The target is the 4'-phosphopantetheinyl transferase Sfp from Solibacillus.

Target sequence: MTTIAYCKINEMPTDWQRYLPFLENDVVERVGRMRKTEDQLRTVCAHLLTKMMLVTTYEKELSEVRFTKDSNGKYQLGQDLHFNLSHSGNYVACAISDFPVGIDVEQQVTRDFSLFQTLWSEEENHLYKLLEQEAFYALWTAKESYGKYKGFGLHDSLMEATIRQDGTIHHPASRVTARTIPFFLAPGYSAAVCLEDSLETVTHAQWAQIETFFTKKIATYAKK

Starting minibinder sequence: MPFSFFSSPEYKIALFEPLYEMLKESGSSWYDQDFTEDDVVRILMRYAGWTEEDLEEARAYLRR

Folding the sequences together gives this model.
């Protein structure tokens, strides 16, 4: 079972720094180095959303939800609980799953898509209208979600895979049973998840829900 | 575009900046915000088949 939640960052309060104690020290330090407030908001919101979803879905204590990074820089929580996060523009998203999972969301930008033709397989160039913005970003987010699912990041094998329009994945060197699923985020955005099982839900979480969840935790900490 | 354009230095320079921007944006949601020029360079060598000379020309262009 795989579940997705996403949130719009523009409803976050000006005192968002009050939530930093819930994040790992390396995340807090990274946020402190960011020059743009929107980058800070995206990062903080994505991590808070993911932690809330893990706590509520798997009945964990917040203290049990401490992220580490694997050798490729992918955030993880031990070996048994799978999640992935992404953010772009005004949105953050997370996927949580019983199996390895990758998620990618991208705010679309108009550009000369013909320049990218050499990156796609011959099959992809024939099956997709990749000079059109929607099709370009549909394939891009599908490939990114697959790379994040594998945990290799921007590995060269990412471009060796062919992703078909039904979401099935062909790689010349391996059998891939995972598939990609596009999902709707917002107008002008593309989003995809790569998963082994089924997509159960996609939920638009409101900042107020995140705020309520963590405000209760702040009050608990203050009482000691 | 002529078929020979896609193997030309002109094409490689034209692709560099938009591909760099897309990889940099994608990298920020993978690792941390310090996705470096060296990371992009490594990826371009692998994905676009760029030589060291191609990369040096592109780096010089980006700094101008």
């Amino acid at each position: 079972m795989t579940t997705i939640a996403y949130c719009k960052i523009n409803e976050m309060p000006t005192d968002w720094q009050r939530y930093l104690p819930f994040l790992e020290n390396d995340v807090v330090e990274r946020v402190g180095r960011m020059r743009k407030t929107e980058d800070q908001l995206r990062t903080v919101c994505a991590h808070l959303l993911t932690k809330m979803m893990l706590v509520t879905t798997y009945e964990k204590e917040l203290s049990e939800v401490r992220f580490t990074k694997d050798s490729n820089g992918k955030y993880q929580l031990g070996q048994d609980l799978h999640f992935n996060l992404s953010h772009s523009g005004n949105y953050v998203a997370c996927a949580i799953s019983d199996f390895p999972v990758g998620i990618d969301v991208e705010q679309q930008v108009t550009r000369d898509f013909s320049l990218f033709q050499t990156l796609w397989s011959e099959e992809e160039n024939h099956l997709y209208k990749l000079l059109e913005q929607e099709a370009f970003y549909a394939l891009w987010t599908a490939k990114e979600s697959y790379g994040k699912y594998k945990g290799f990041g921007l590995h060269d094998s990412l471009m060796e895979a062919t992703i078909r329009q039904d979401g099935t994945i062909h790689h010349p060197a391996s059998r891939v049973t995972a598939r990609t699923i596009p999902f709707f985020l917002a107008p002008g955005y593309s989003a995809a998840v790569c998963l082994e099982d089924s997509l159960e839900t996609v939920t638009h979480a409101q900042w107020a829900q995140i705020e309520t969840f963590f405000t209760k935790k702040i009050a608990t900490y203050a009482k000691k | 575009m002529p078929f020979s354009f896609f193997s030309s230095p002109e094409y490689k320079i034209a692709l560099f900046e938009p591909l760099y921007e897309m990889l940099k944006e994608s990298g920020s949601s993978w690792y941390d915000q310090d996705f470096t020029e060296d990371d992009v360079v490594r990826i371009l060598m692998r994905y676009a088949g760029w030589t060291e000379e191609d990369l040096e020309e592109a780096r010089a262009y980006l700094r101008r």

Every structure and effect described here comes from a computational prediction, and none has been confirmed by experiment.

Design 1 makes the swaps Tyr11Asn, Leu15Ile and Glu21Ile in the binder's second helix. Tyr11 lies against and hydrogen-bonds to the target's Leu115 and Thr118, Leu15 rests on target Leu115 and Phe116, and Glu21 forms a salt bridge with target Arg111. The predicted effect is negative, and the model cannot place the binder reliably. Asparagine may be too short to replace tyrosine, but any of the swaps could be responsible.

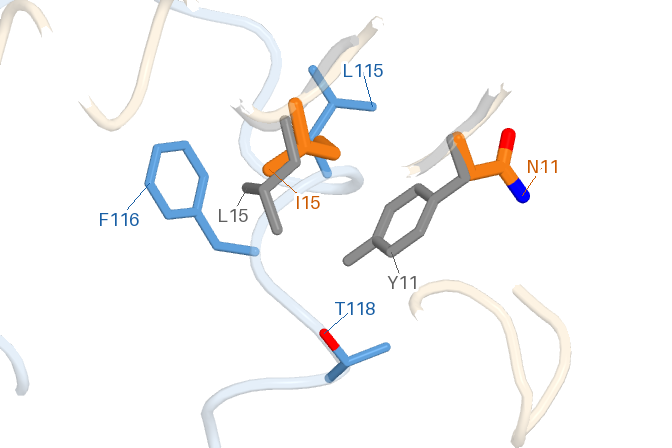
Leu15Ile and Tyr11Asn, laid onto the earlier pose by target Leu115, Phe116 and Thr118, with old side chains gray, new ones orange and target residues blue. These views use one predicted model apiece and draw its polar contacts as dashes; the text follows the consensus of the predictions, so the two can differ.

Design 2 returns to the start with Gln33Lys, Ile43Phe and Arg46Lys. Gln33 grazes the target's Arg30, Ile43 has no lasting contact, and Arg46 just reaches target Asp156. The predicted effect is neutral. Phe43 meets target Met159 and Lys46 pairs with Asp156, while Lys33 holds nothing. Sensible new contacts do not guarantee a gain.

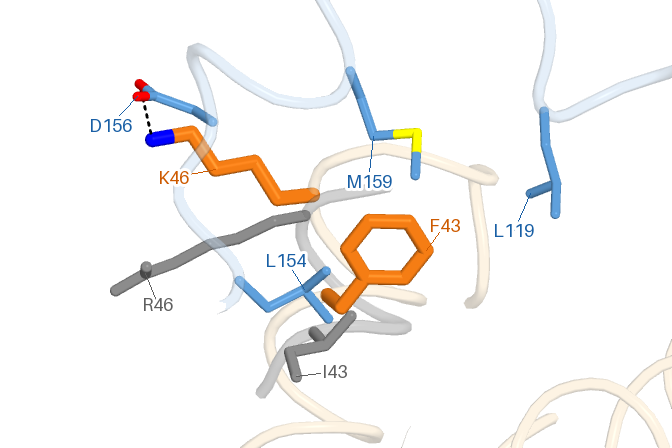
Ile43Phe and Arg46Lys near target Leu154, Asp156 and Met159.

Design 3 tries Met22Val, Leu23Arg, Asp32Gly and Gln33Gly. Met22 nestles among the target's Arg111, Phe116, Phe136, Tyr137 and Trp140, and Leu23 touches target Trp140 and Leu154. In the binder's loop, Asp32 leans on target Arg30 and Gln33 brushes it. By the model, this design is far less likely to bind, and no dependable pose emerges. Valine probably underfills the aromatic pocket, while arginine brings charge to a greasy surface and the glycines may loosen the loop.

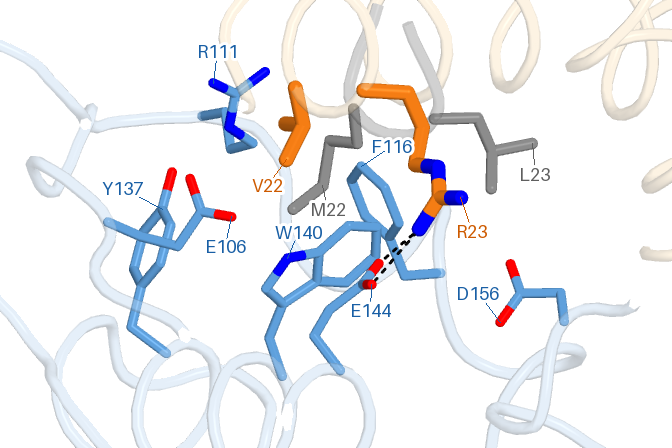
Met22Val and Leu23Arg among target Arg111, Phe116, Tyr137 and Trp140.

Design 4 combines Met1Leu, Phe6Tyr, Leu23Phe and Asp32Glu. Met1 skims the target's Ser114, Phe6 sits on its Thr118, Leu23 on its Trp140 and Leu154, and Asp32 on its Arg30. Predicted binding hardly moves. Leu1 and Tyr6 keep the old contacts, and Phe23 trades Leu154 for target Leu158. The longer Glu32 makes a salt bridge with Arg30 and a hydrogen bond to target His47. These positions seem to tolerate related side chains.

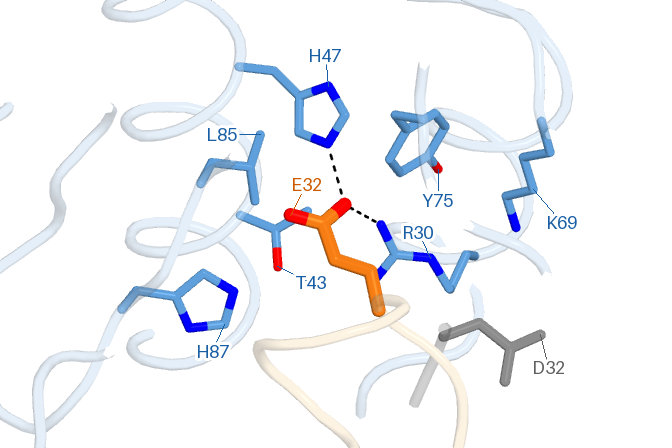
Asp32Glu beside target Arg30, His47 and Leu85.

Design 5 brings Leu19Ile, Glu21Asp, Asp32Tyr and Phe35Gly. Leu19 touches the target's Phe116 and Leu119, Glu21 pairs with its Arg111, Asp32 meets its Arg30, and Phe35 covers its Leu154. The model finds this binder less likely to bind and leaves its position uncertain. Losing the Phe35 ring could uncover Leu154, though shortening the acid at 21 or removing the one at 32 could also matter.

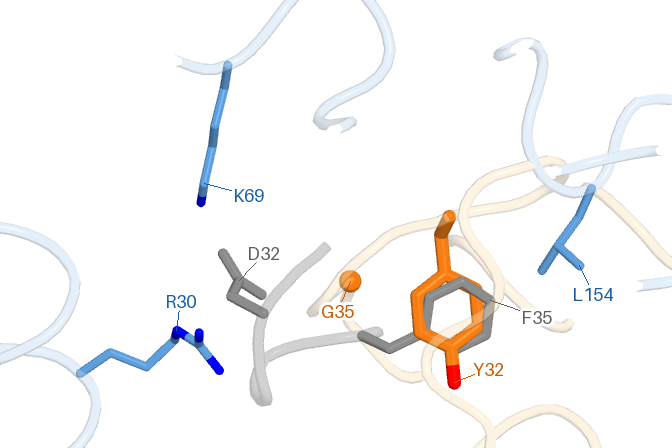
Asp32Tyr and Phe35Gly, laid onto the earlier pose near target Arg30, Lys69 and Leu154.

Design 6 carries Pro18Arg, Ile43Met and Arg46Lys. Pro18 rests on the target's Phe116, Ile43 has no steady partner, and Arg46 is at the edge of target Asp156. The prediction is essentially unchanged. Arg18 keeps Phe116, Met43 reaches target His155, Leu158 and Met159, and Lys46 again pairs with Asp156. Placing a positive charge near target Arg111 might offset those additions.

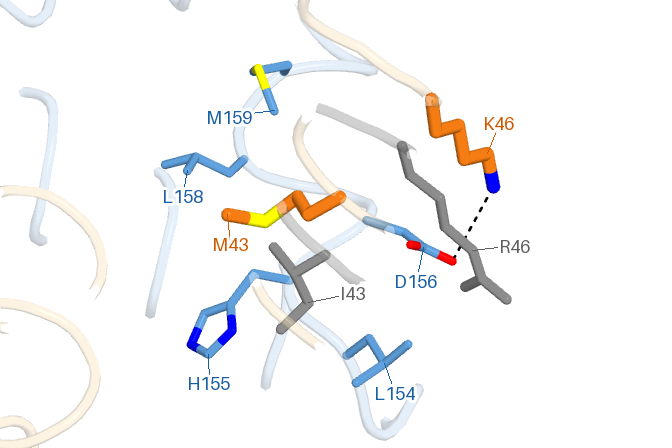
Ile43Met and Arg46Lys with target His155, Asp156, Leu158 and Met159.

Design 7 has Met1Ala, Ser29Glu and Tyr47Lys. Met1 and Ser29 make only glancing contacts, with target Ser114 and around target Ser86 and His87 respectively. Tyr47, in the third helix, lies on target His155 and Met159 and bonds to the backbone of target Asp156. The predicted effect is again neutral. Ala1 touches nothing, Glu29 hydrogen-bonds to His87, and Lys47 stretches along target Leu119 and Met159, bonding to the backbone of target Leu158 and Met159. Its long chain and polar tip may stand in for tyrosine's ring and hydroxyl.

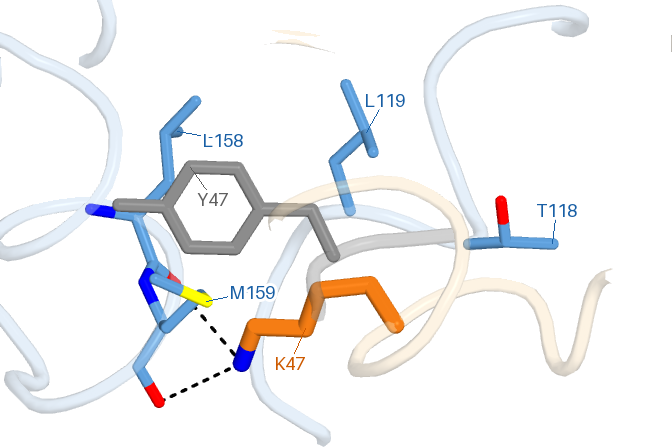
Tyr47Lys by target Leu119, Leu158 and Met159, with the old binder laid onto the new pose.

Design 8 introduces Glu25Tyr, Ser29Asn and Asp34Glu. Glu25 sits near the like charge of target Glu106, Ser29 brushes target Ser86 and His87, and Asp34 pairs with target Arg33. By the model, binding is about as likely as before. Asn29 hydrogen-bonds to Ser86 and the His87 backbone, but Tyr25 and Glu34 find no steady partners. Relieving a repulsion and losing a salt bridge may roughly cancel.

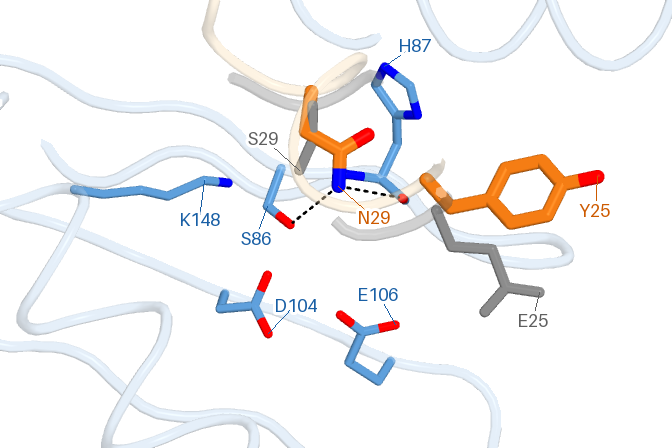
Ser29Asn and Glu25Tyr near target Ser86, His87 and Glu106.

Design 9 applies Met22Val, Glu25Ala and Tyr47His. Met22 fills the target's aromatic pocket, Glu25 neighbors its Glu106, and Tyr47 lies on its His155 and Met159. The predicted effect is negative, with no trustworthy pose. Met22Val has now appeared in two setbacks, which casts suspicion on it without isolating it.

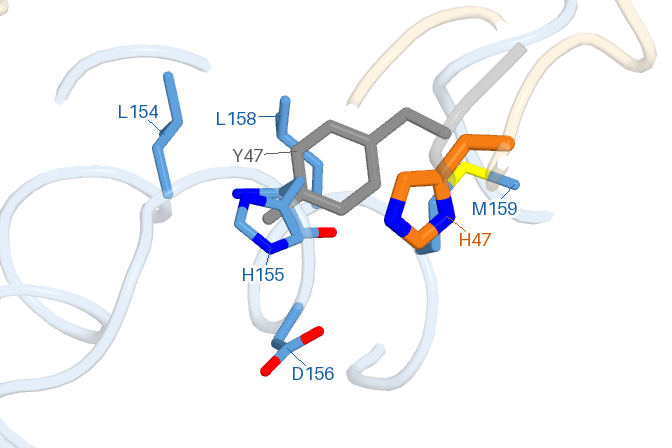
Tyr47His near target His155, Asp156 and Met159.

Design 10, also built on the start, makes Pro18Glu, Leu23Met and Ala48Leu. Pro18 touches the target's Phe116, Leu23 touches its Trp140 and Leu154, and Ala48 has no steady contact. This design is more likely to bind, by the model, and becomes the best design so far, carrying all three swaps forward. Glu18 forms a salt bridge with target Arg111 while lying on target Leu115 and Phe116. Met23 keeps leucine's partners, and Leu48 grazes target Thr118 and Leu119. Charge pairing could explain why glutamate accompanies a gain where arginine did not, although the credit remains shared.

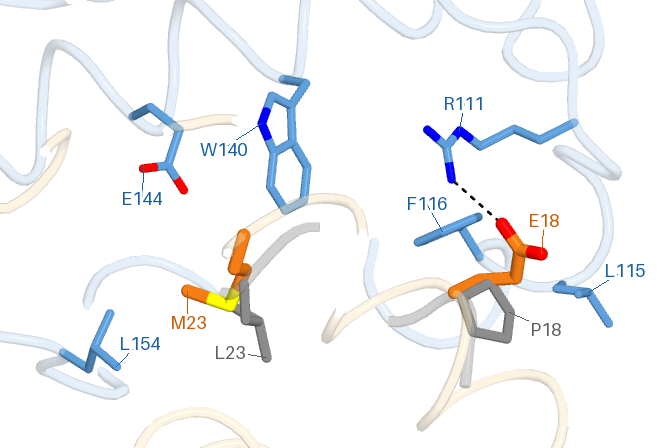
Pro18Glu and Leu23Met with target Arg111, Phe116, Trp140 and Leu154.

Design 11 adds Glu18Tyr, Tyr31Met and Tyr47Phe. Glu18 pairs with the target's Arg111, Tyr31 lies on its Lys74, Lys148 and Gly151 and bonds to nearby target backbone, and Tyr47 now touches its Leu119 and Met159. Here the predicted effect is negative. Tyr18 keeps contact but cannot form the salt bridge, and Met31 loses hold of the target. Phe47 gains neighbors, apparently too little to offset the lost polar interactions.

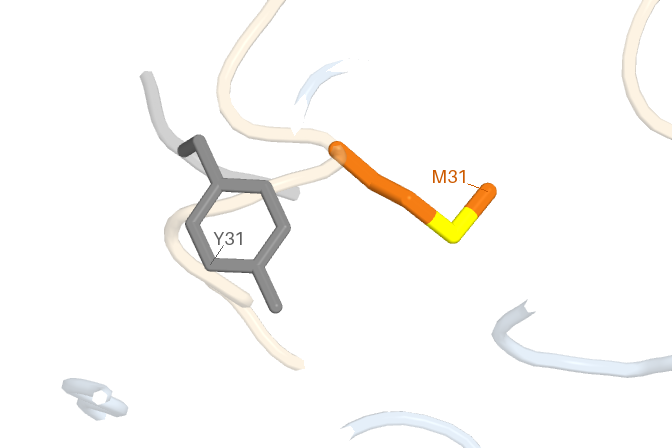
Tyr31Met, with the old binder laid onto the new pose and no target residue close enough to draw.

Design 12 alters the best design so far with Tyr11Lys, Ala14Gly and Glu18Leu. All three old residues touch the target's Leu115, with Tyr11 also bonding to its Thr118 and Glu18 to its Arg111. The predicted effect is strongly negative, and the binder has no reliable placement. Removing a ring, a methyl group and a salt bridge together probably undermines this face, and glycine may also weaken the helix.

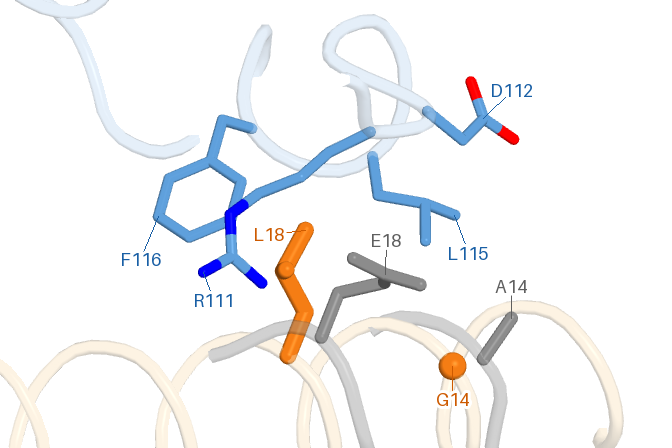
Glu18Leu and Ala14Gly by target Arg111, Leu115 and Phe116.

Design 13 tests Leu15Phe, Gly27Ala, Ile43Phe and Trp50Tyr. In the best design so far, Leu15 touches target Phe116, Gly27 skims target His87, Ile43 meets target Leu154, and Trp50 has no steady contact. The predicted effect is positive, and all four swaps are kept. Phe15 spans target Leu115, Phe116 and Leu119, Ala27 reaches Leu154, and Phe43 settles against target Leu119, His155, Leu158 and Met159. Tyr50 stays free. Fuller hydrophobic coverage is the likely reason, though Ile43Phe brought no net gain with its earlier companions.

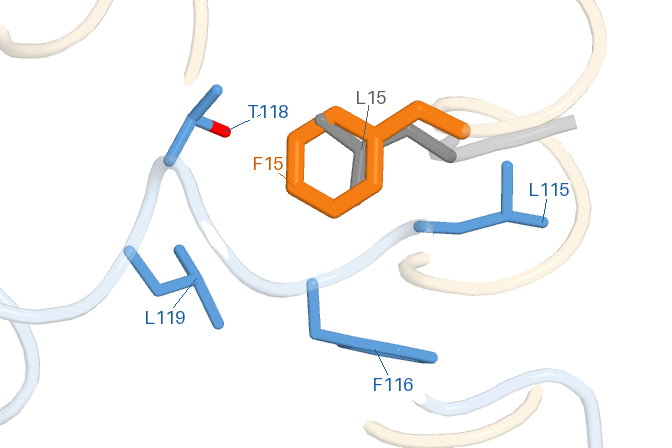
Leu15Phe against target Leu115, Phe116 and Leu119.

Design 14 follows with Tyr11Phe, Met22Asp and Ser29His. Tyr11 bonds to the target's Leu115 and Thr118, Met22 occupies the aromatic pocket, and Ser29 now hydrogen-bonds to target Ser86. The model rates it far less likely to bind and settles on no convincing pose. Burying aspartate among aromatic rings should be costly, and phenylalanine lacks tyrosine's hydrogen-bonding hydroxyl. Histidine might also crowd its site.

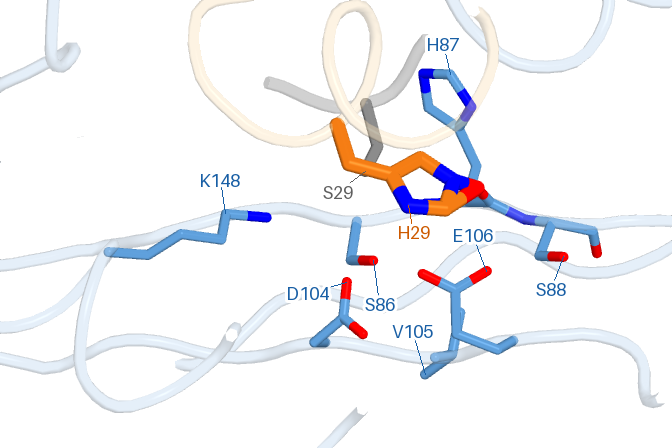
Ser29His near target Ser86, His87 and Lys148.

Design 15 makes Phe5Tyr, Phe15Leu and Leu48Lys in the best design so far. Phe5 grazes the target's Leu115, Phe15 spans its Leu115, Phe116 and Leu119, and Leu48 rests on its Thr118. The predicted effect is negative. Tyr5 remains peripheral and Lys48 adds a bond to the Thr118 backbone, but Leu15 retains only Phe116. Elsewhere, binder Ser26 loses its bond to target Glu144. This supports a role for the ring at 15, without proving it.

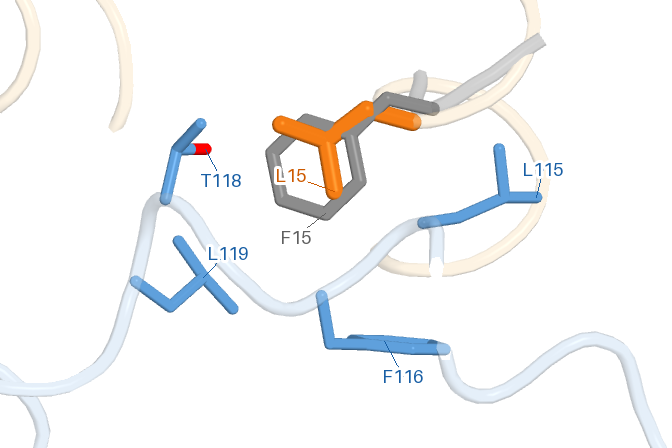
Phe15Leu beside target Leu115, Phe116 and Leu119.

Design 16 takes the best design so far and adds Met45Lys, Arg46Lys and Arg59Ile. Only Arg46 engages the target steadily, through salt bridges with its Asp156 and Glu160. By the model, the result is more likely to bind, and the swaps stay. Lys46 keeps the same salt bridges, Lys45 and Ile59 remain off the interface, and binder Asp32 gains contacts with target Arg30 and Tyr75. The swapped residues' own contacts do not explain the gain.

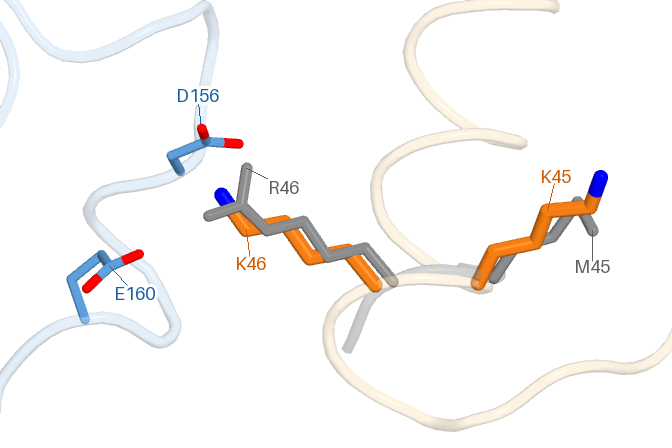
Arg46Lys and Met45Lys, with target Asp156 and Glu160.

Design 16 is the best overall, combining the swaps of designs 10, 13 and 16. It has a confidently modelled interface and is predicted to be far more likely to bind than the start.

Final sequence: MPFSFFSSPEYKIAFFEELYEMMKESASSWYDQDFTEDDVVRFLKKYLGYTEEDLEEAIAYLRR

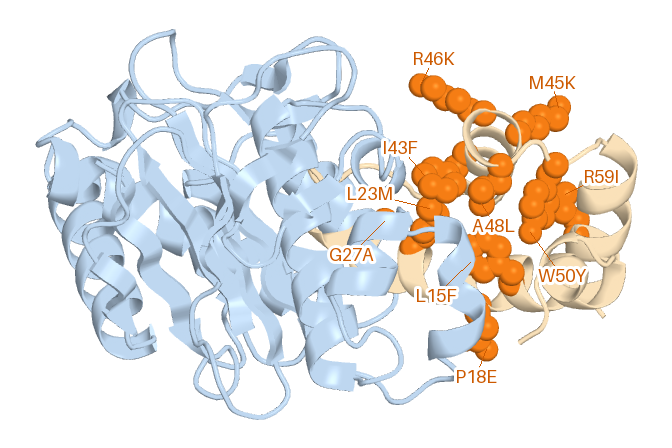
The final complex, with the target pale blue, the binder pale orange and side chains that differ from the start as orange spheres.

For this target, the predictions favor a second helix that covers target Leu115, Phe116 and Thr118, using a hydrogen-bonding tyrosine at 11, alanine at 14 and phenylalanine at 15. They favor an acid at 18 facing target Arg111, and a long, flexible, nonpolar methionine at 22 in the aromatic pocket. Further along, binder Ser26 bonds to target Glu106, Trp140 and Glu144, while the loop sets Trp30 and Tyr31 against target Lys148, Phe35 against target Leu154 and an acid at 32 near target Arg30. In the third helix, a large hydrophobic residue at 43 suits target Leu119, Leu158 and Met159, a positive charge at 46 suits target Asp156 and Glu160, and 47 does best with a long, polar-tipped side chain.

The predictions argue against replacing Tyr11, shortening or charging Met22, giving up the acid at 18, removing the rings at 15, 31 or 35, and putting glycine at contact positions. Because every design changes several residues, these preferences are inferences, best supported at 11 and 22, where every replacement accompanies a predicted loss.